The target was 2-dehydro-3-deoxy-phosphogluconate aldolase from Pseudomonadota, an enzyme of the Entner–Doudoroff pathway of sugar breakdown.

Target sequence: MTELYSPQFKPTEALFNRSPIIAVVSIDRLENAVPIAQALAEGGVDVIEVTLRTKSALKAIEAIAREVSHVAVGAGTVCDRTQQQAVLDAGAQFAFSPGATLELLEAYQDSPIPFVPGVSSATEVLTAKSYGYYHMKLFPAEVVGGRALLKALGAPIPEVRFCPTGGVRMETAADYLALPNVSCVGGSWLLPADVQASGNWAEVTRLAKASLAQLKQT

Starting binder, a 68-residue minibinder: SIEKAIRNREQALGHFADAFADFYEANGGRATPEDFFNSLDEFSKELLLATIRRHRQLLREYERLRRQ

Computed backbone of the complex, before any changes:
Amino acid sequence: MTELYSPQFKPTEALFNRSPIIAVVSIDRLENAVPIAQALAEGGVDVIEVTLRTKSALKAIEAIAREVSHVAVGAGTVCDRTQQQAVLDAGAQFAFSPGATLELLEAYQDSPIPFVPGVSSATEVLTAKSYGYYHMKLFPAEVVGGRALLKALGAPIPEVRFCPTGGVRMETAADYLALPNVSCVGGSWLLPADVQASGNWAEVTRLAKASLAQLKQT
Amino acid sequence: SIEKAIRNREQALGHFADAFADFYEANGGRATPEDFFNSLDEFSKELLLATIRRHRQLLREYERLRRQ
Repeated sequence: MTELYSPQFKPTEALFNRSPIIAVVSIDRLENAVPIAQALAEGGVDVIEVTLRTKSALKAIEAIAREVSHVAVGAGTVCDRTQQQAVLDAGAQFAFSPGATLELLEAYQDSPIPFVPGVSSATEVLTAKSYGYYHMKLFPAEVVGGRALLKALGAPIPEVRFCPTGGVRMETAADYLALPNVSCVGGSWLLPADVQASGNWAEVTRLAKASLAQLKQT
Repeated sequence: SIEKAIRNREQALGHFADAFADFYEANGGRATPEDFFNSLDEFSKELLLATIRRHRQLLREYERLRRQ
């Protein structure tokens, strides 16, 4: 159906190349949304995936999209058509899933925003590719084989680009990014639970700066 | 439906129009649409272009179906 030059290929490629780190955040309270996004952006991490696991998620996406225009804000944990429409209505600029049913792959065929399906095996990669998706989240990366799996996929499926997410740490991000089929990593280490609980937004900025600085040294 | 697909693109274009209004104000009321586009990061540029192109396609498709 969809070839390498589908309408979504170019914006998804640009998204994957925008930041080496996609900040994966669960926003506990609506009032934290804008400070978190501002702190991440000040630290240089300007692609933010807000998970749908908290009741504040949709309103947090909306607040960030409206008030922090220099970040790309999108949704994670998008699992069905109801969530697809909800995140779009909230102003999400992209969507990630933890996995991808055929229904979800079809739902995003004519989407106004990029969709990055979650995959964990070669068959799931080939299935998503057959629907025209060439940018995928490897999830949960450390559980399903991490860099070893990504290396193994690279020879038979060289055209797919991955965002490994799940168990990626500041110390291992560079190793993932060194792989030719990895464009960015997804990680939650930029917003530790205790840092959010205490409202220590300066620490979020510090972690973002430190992470990007470490990637430049390697 | 085609109507929903059109509405979704018009909603997305509305967000870009709001961003242009903010850019216009920030530039003393003298910015052009081309100035705004050139100020965008690559992701936002590609997203806007894809949205415009698909919106045009959907409008043409809607007109074709309406004539049937």

The site on the target comprised a largely nonpolar patch (Pro11, Ala14, Leu15, Ala72 and Pro114, beside Gln93), bordered by Lys10 and Arg18, and a neighbouring surface formed by residues 85–91 and 109–113. Helix 3 of the starting binder placed Phe43 on the patch and paired Arg54 with the target's Asp110, while Asp41, in the preceding loop, paired with the target's Arg18. Helix 1 met the neighbouring surface through Lys4, Asn8 and Arg9.

All structures and binding effects described here came from computation, not measurement. Each candidate carried substitutions in the binder and was compared with the working design, the best obtained up to that point.

## Candidate 1: R9H

R9H was predicted to benefit binding. In helix 1, Arg9 had formed a salt bridge with the target's Asp110 and hydrogen bonds to the backbone of Asp110 and Ser111. Histidine kept only the packing against Pro112, and the binder's Lys4 lost its hydrogen bond to the target's Gln85. However, the binder's Ala5 now touched Asp110, and its Asn8 and Ala12 reached Pro112. A compact ring may have let the helix settle against this loop, outweighing the polar losses. This candidate became the working design.

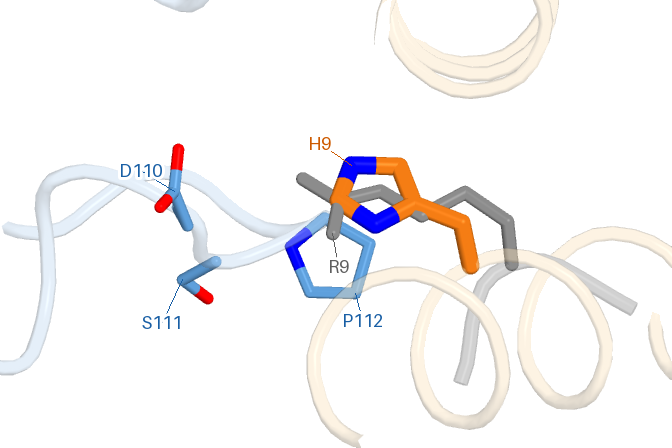
R9H beside target Asp110, Ser111 and Pro112, with the old side chain in gray, the new one in orange and target residues in blue. In every panel, a dashed line is a polar contact in that particular model; the text goes by what most predictions agree on, which may be fewer bonds.

## Candidate 2: H9Y

Following H9Y, the binder was expected to bind about as tightly as the working design. Tyrosine kept the contact with the target's Pro112, extended it to Asp110 and Ser111, and hydrogen-bonded to the Ser111 backbone, while the binder's Phe43 lost contact with the target's Ala14. Either ring appeared to suit this position, and His9 was retained.

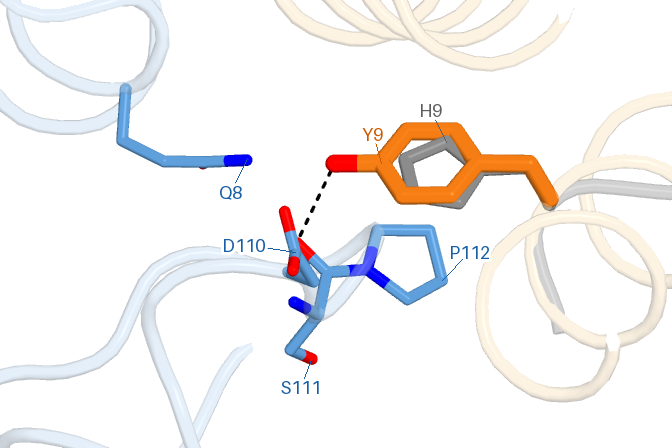
H9Y with target Asp110, Ser111 and Pro112.

## Candidate 3: F43L

With F43L, the binder was modelled as binding less strongly. Phe43 had lain against the target's Pro11, Ala14, Leu15, Ala72 and Gln93, whereas leucine reached only Pro11 and Leu15. Although still hydrophobic, the smaller side chain probably covered too little of the patch.

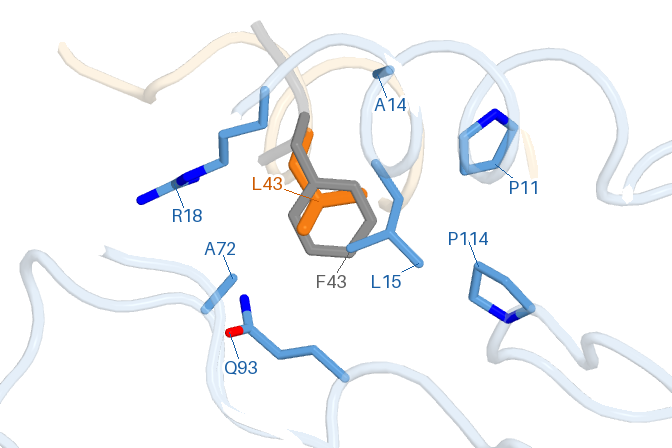
F43L amid target Pro11, Ala14, Leu15, Ala72 and Gln93.

## Candidate 4: F43E

F43E appeared to hurt predicted binding severely. No reliable complex was obtained, so the new contacts could not be described. A carboxylate would be costly to strip of water, and the mostly nonpolar surface that had held the phenyl ring presumably offered little in return.

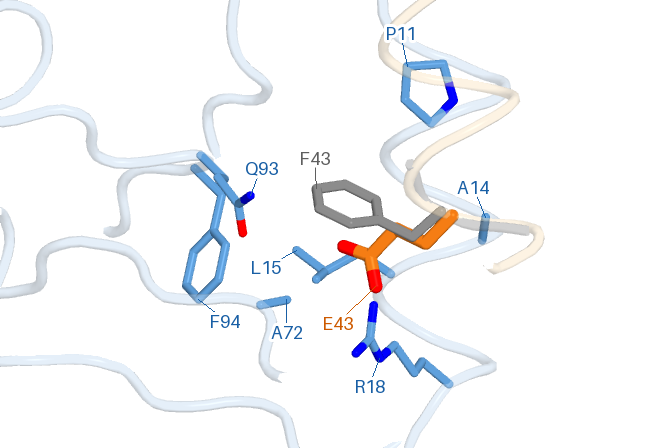
F43E overlaid on the working design's pose, near target Pro11, Leu15 and Ala72.

## Candidate 5: A5Y and F43L

When A5Y and F43L were combined, predicted affinity worsened. In helix 1, Tyr5 touched the target's Asp110, as alanine had, and the binder's Arg54 gained contact with the target's Pro7. Leu43 reached Pro11, Ala14 and Leu15 on the target but fell short of Ala72 and Gln93. The result resembled that of F43L alone, with no sign that the tyrosine compensated.

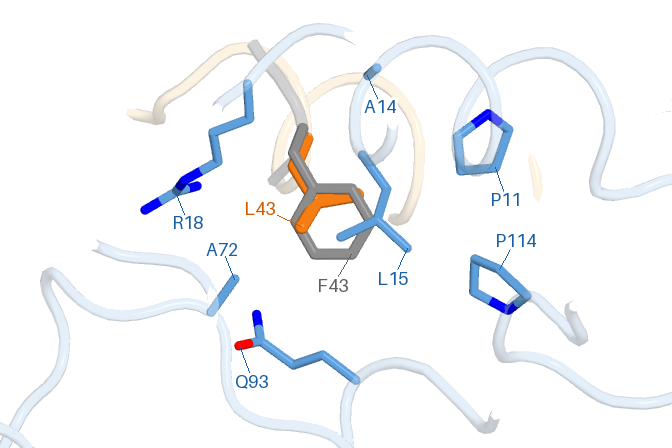
F43L in candidate 5, with target Pro11, Ala14, Leu15, Ala72 and Gln93.

## Candidate 6: N8D and D41P

The pairing of N8D with D41P was computed to be detrimental. Asp8 still lay against the target's Leu88 and Pro112 but lacked the asparagine's hydrogen bond to Gln85. Pro41 exchanged the salt bridge with the target's Arg18 for packing against Arg18, His70 and Val71. The binder's Glu46 also left the target's Lys10, and new interactions from Lys4, Gln11 and His15 in helix 1 evidently did not offset the losses. Either substitution could have been responsible.

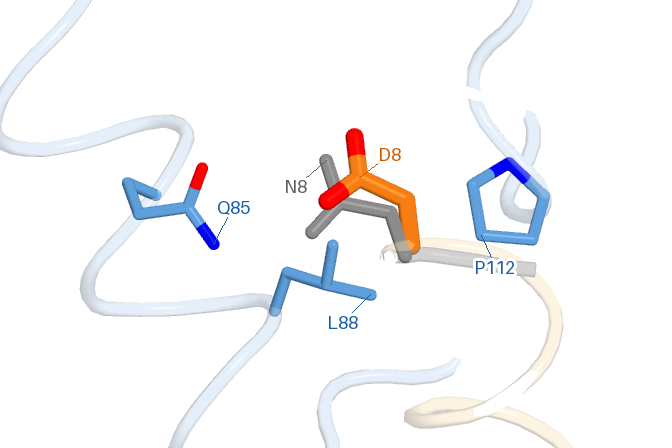
N8D with target Gln85, Leu88 and Pro112.

## Candidate 7: F43Y and R54L

After F43Y and R54L, the binder was expected to bind far less tightly, and it could not be placed with confidence. Tyrosine added a hydroxyl to the ring that had occupied the nonpolar patch, while leucine removed the charge that had paired with the target's Asp110. This candidate alone could not separate their effects.

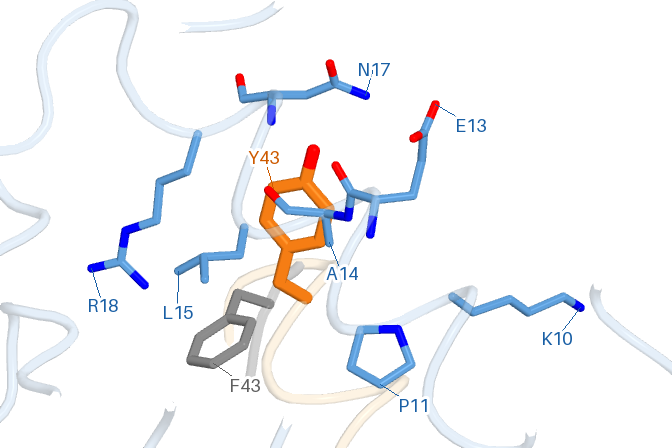
F43Y overlaid on the working design's pose, near target Pro11, Ala14, Leu15 and Arg18.

## Candidate 8: F43Y

Carrying F43Y alone, the binder was predicted to bind less strongly. Tyrosine kept most of the phenylalanine's packing, reached the target's Pro114 and hydrogen-bonded to the Gln93 backbone. These contacts did not explain the decline, although partly burying a hydroxyl may have cost more than the bond returned. The loss was milder than in candidate 7, suggesting that R54L had done additional harm there.

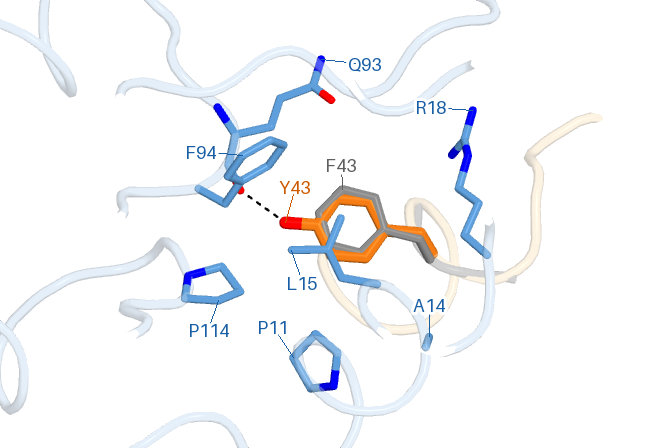
F43Y with target Pro11, Leu15, Gln93 and Pro114.

## Candidate 9: F43N and E46W

Together, F43N and E46W seemed to impair modelled binding greatly. Asn43 hydrogen-bonded to the target's Arg18 and touched Ala14 and Leu15, but lost Pro11, Ala72 and Gln93. One helical turn further on, Trp46 met the target's Lys10 and Pro11, as glutamate had. A small polar residue on the patch was a plausible cause, though the tryptophan could also have contributed.

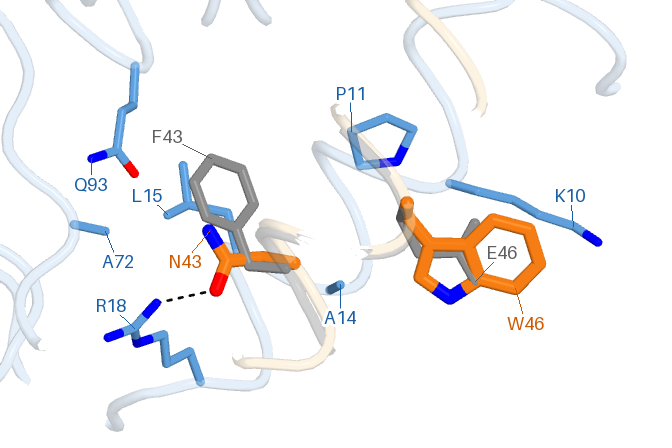
F43N and E46W with target Lys10, Pro11, Ala14, Leu15 and Arg18.

## Candidate 10: A12L and E42G

With A12L and E42G, predicted affinity was roughly maintained. Leu12, like alanine, rested on the target's Pro112, and position 42 only grazed the target's Ala14 with or without a side chain. Helix 3 adjusted a little: Phe43 replaced Leu47 against the target's Pro114, and Glu46 reached Ala14. Both substituted positions appeared tolerant, but neither change was kept.

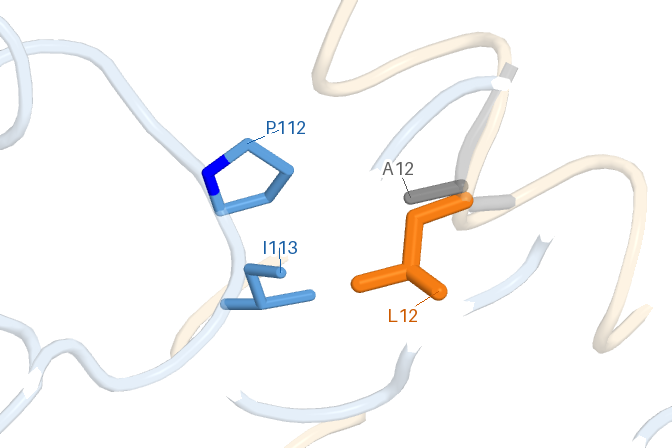
A12L beside target Pro112 and Ile113.

## Candidate 11: D41G

D41G was computed to be highly detrimental, and it yielded no dependable model of the complex. Glycine removed the salt bridge to the target's Arg18 and probably loosened the loop leading into helix 3. Proline had also lacked that bridge in candidate 6, yet that design was less impaired, so flexibility or lost side-chain contact may have mattered as well as charge.

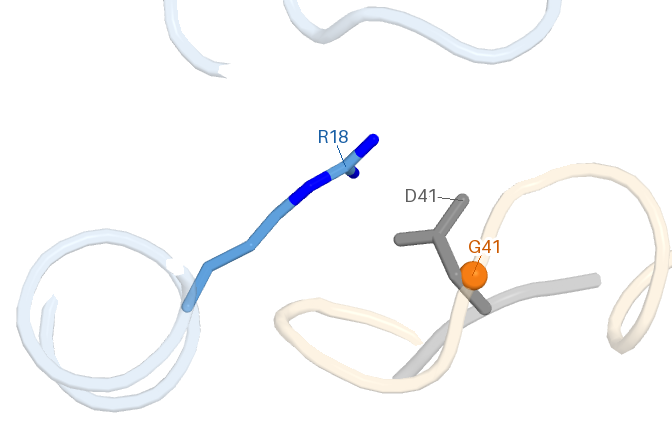
D41G overlaid on the working design's pose, beside target Arg18.

## Candidate 12: S39A

Following S39A, the binder was expected to bind much as before. Neither serine nor alanine at this helix 2 position made lasting contact with the target, which probably explained the tolerance. Contact between the binder's Arg54 and the target's Pro7 reappeared without evident benefit.

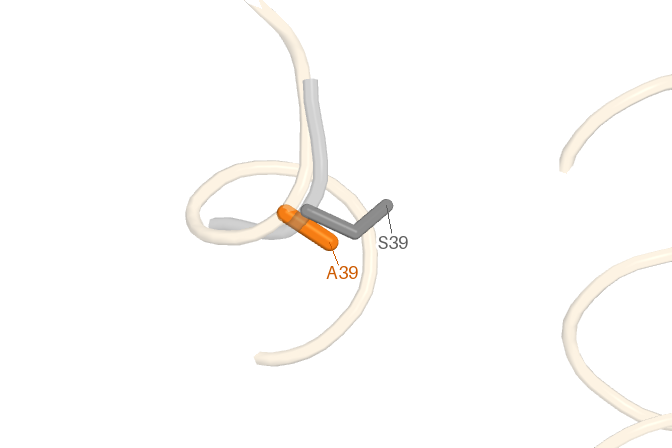
S39A, with no target residue near enough to be drawn.

## Candidate 13: L47A

With L47A, the binder was modelled as binding about as strongly as the working design. In helix 3, Leu47 had lain against the target's Pro11 and Pro114, whereas alanine merely brushed Pro11. The binder's Phe43 took up the Pro114 contact and its Arg54 reached Pro7, which may have made up for the shorter side chain.

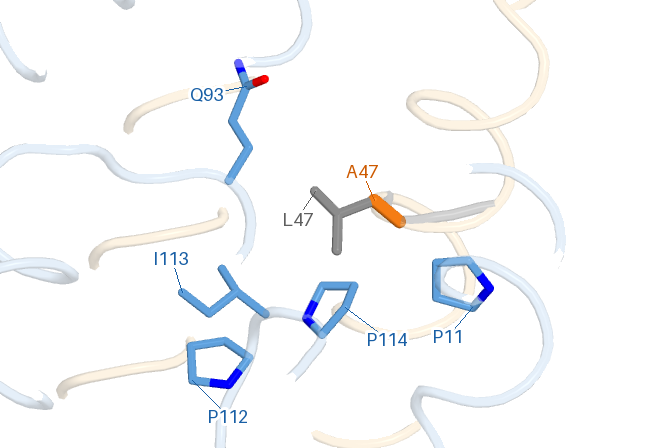
L47A with target Pro11 and Pro114.

## Candidate 14: E46Q and L47A

E46Q combined with L47A appeared neutral for predicted binding. Gln46 preserved the glutamate's packing against the target's Lys10 and Pro11, and the changes accompanying Ala47 repeated those of candidate 13. A negative charge at position 46 thus seemed dispensable, despite the nearby lysine. The working design still carried only R9H.

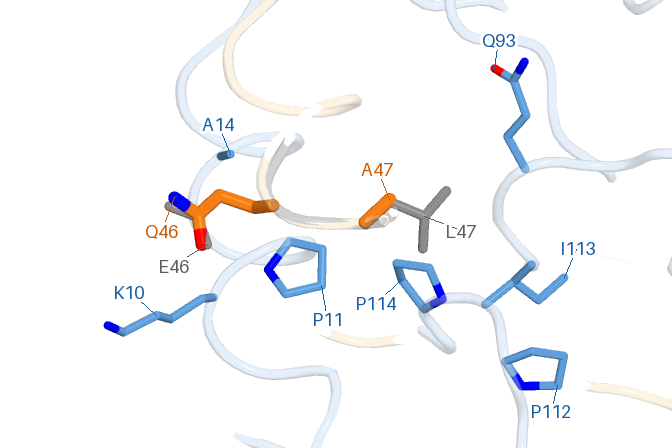
E46Q and L47A with target Lys10, Pro11 and Pro114.

## Candidate 15: K4H

Under K4H, computed affinity was essentially maintained. Lys4, near the start of helix 1, had scarcely reached the target's Gln85, whereas histidine formed a hydrogen bond with it. At the edge of the interface, such a bond may gain little over bonding to water, and the substitution was not adopted.

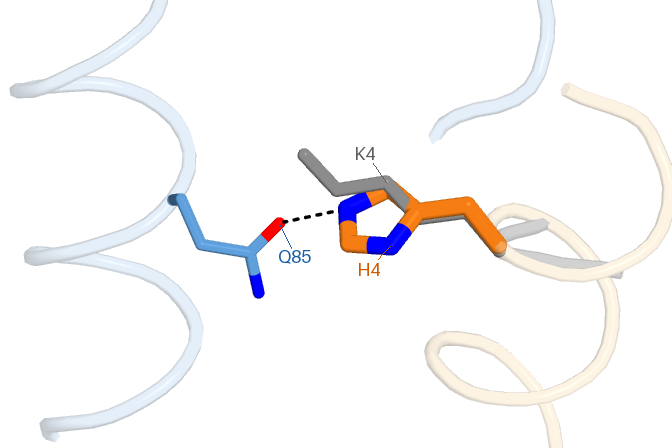
K4H beside target Gln85.

## Candidate 16: E42K and E46P

E42K with E46P was predicted to be very damaging, and no trustworthy binding arrangement emerged. Glu42 had only skimmed the target's Ala14, while Glu46 had rested on Lys10 and Pro11. Proline lacks the amide hydrogen needed within a helix and may have distorted helix 3 near Phe43. The charge reversal, close to the target's Lys10 and Arg18, could also have contributed.

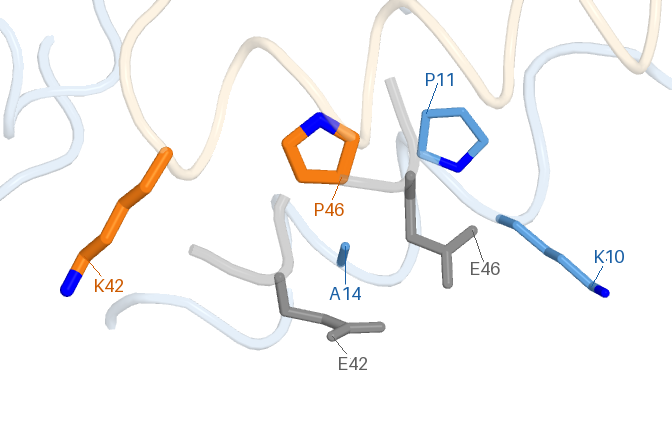
E46P and E42K with target Lys10, Pro11 and Ala14.

## Candidate 17: K4R and F43S

After K4R and F43S, the binder was expected to bind far more weakly, and its position on the target was uncertain. Arginine preserved the charge at a position that had hardly met the target's Gln85, whereas serine removed the ring covering the nonpolar patch. Earlier candidates made F43S the likelier cause, although it was not tested alone.

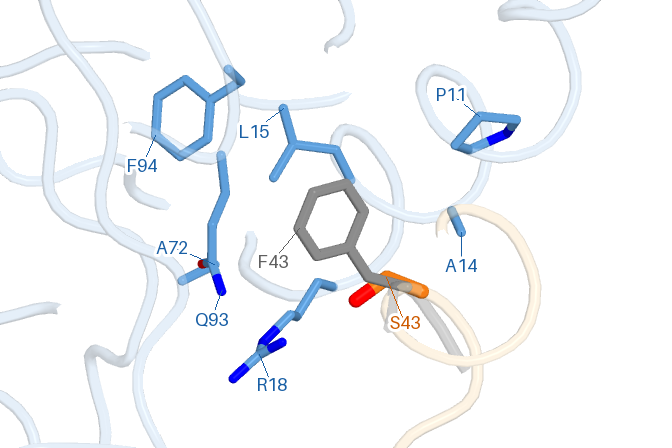
F43S overlaid on the working design's pose, near target Pro11, Leu15, Ala72 and Gln93.

## Candidate 18: H15R and E46Q

With H15R and E46Q, the binder was predicted to bind more strongly. In helix 1, His15 had simply touched the target's Gly91. Arginine kept that contact and hydrogen-bonded to the backbone of the target's Leu88 and Asp89, where carbonyls at the end of a helix are natural partners for a guanidinium group. Gln46 lay against the target's Lys10 and Pro11 as glutamate had. The apparent neutrality of E46Q in candidate 14 pointed towards the arginine, but H15R was never isolated. Both substitutions were carried forward.

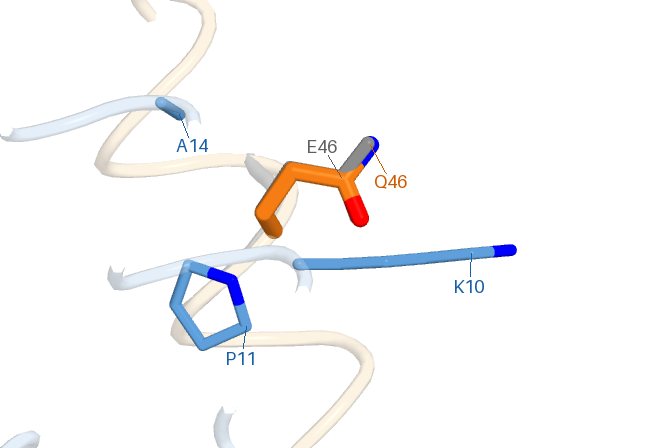
E46Q with target Lys10, Pro11 and Ala14.

## The final design and the preferences of the site

Candidate 18, carrying R9H, H15R and E46Q, was the best design overall. It was predicted to bind better than the starting binder, with a confidently modelled interface.

Final sequence: SIEKAIRNHEQALGRFADAFADFYEANGGRATPEDFFNSLDEFSKQLLLATIRRHRQLLREYERLRRQ

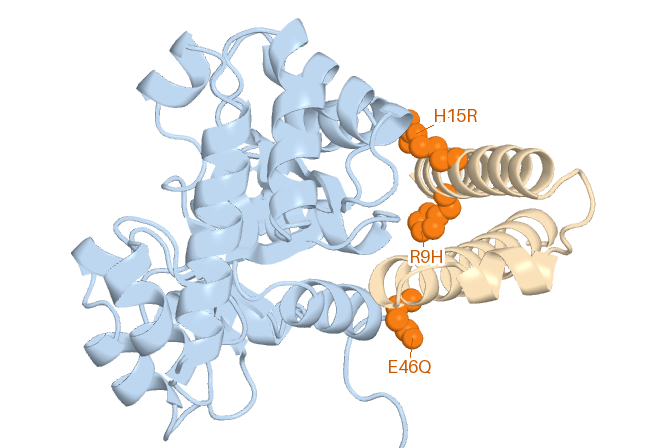
The final complex, with the target in pale blue, the binder in pale orange and the side chains that differ from the start as orange spheres.

Above all, the predictions favored phenylalanine at binder position 43, on the patch around the target's Pro11, Ala14, Leu15 and Ala72. Leucine and tyrosine were both inferior, and every candidate with a charged or small polar residue there fared far worse. They also favored keeping the binder's Asp41 opposite the target's Arg18 and, on less direct evidence, its Arg54 opposite Asp110.

Along helix 1, the predictions favored a ring at position 9, histidine or tyrosine, against the target's Pro112. The best design also used Arg15 to reach the backbone of the target's Leu88 and Asp89, and retained Asn8 as a hydrogen-bonding partner for Gln85, although neither contribution was tested alone. Binder positions 4, 12, 39 and 47 tolerated change, position 42 accepted glycine alongside A12L, and position 46 accepted glutamine in place of glutamate.

The predictions argued against glycine at binder position 41 and, more tentatively, against proline within helix 3. Additional hydrogen bonds did not reliably improve predicted binding, and none made up for replacing the phenylalanine on the nonpolar patch.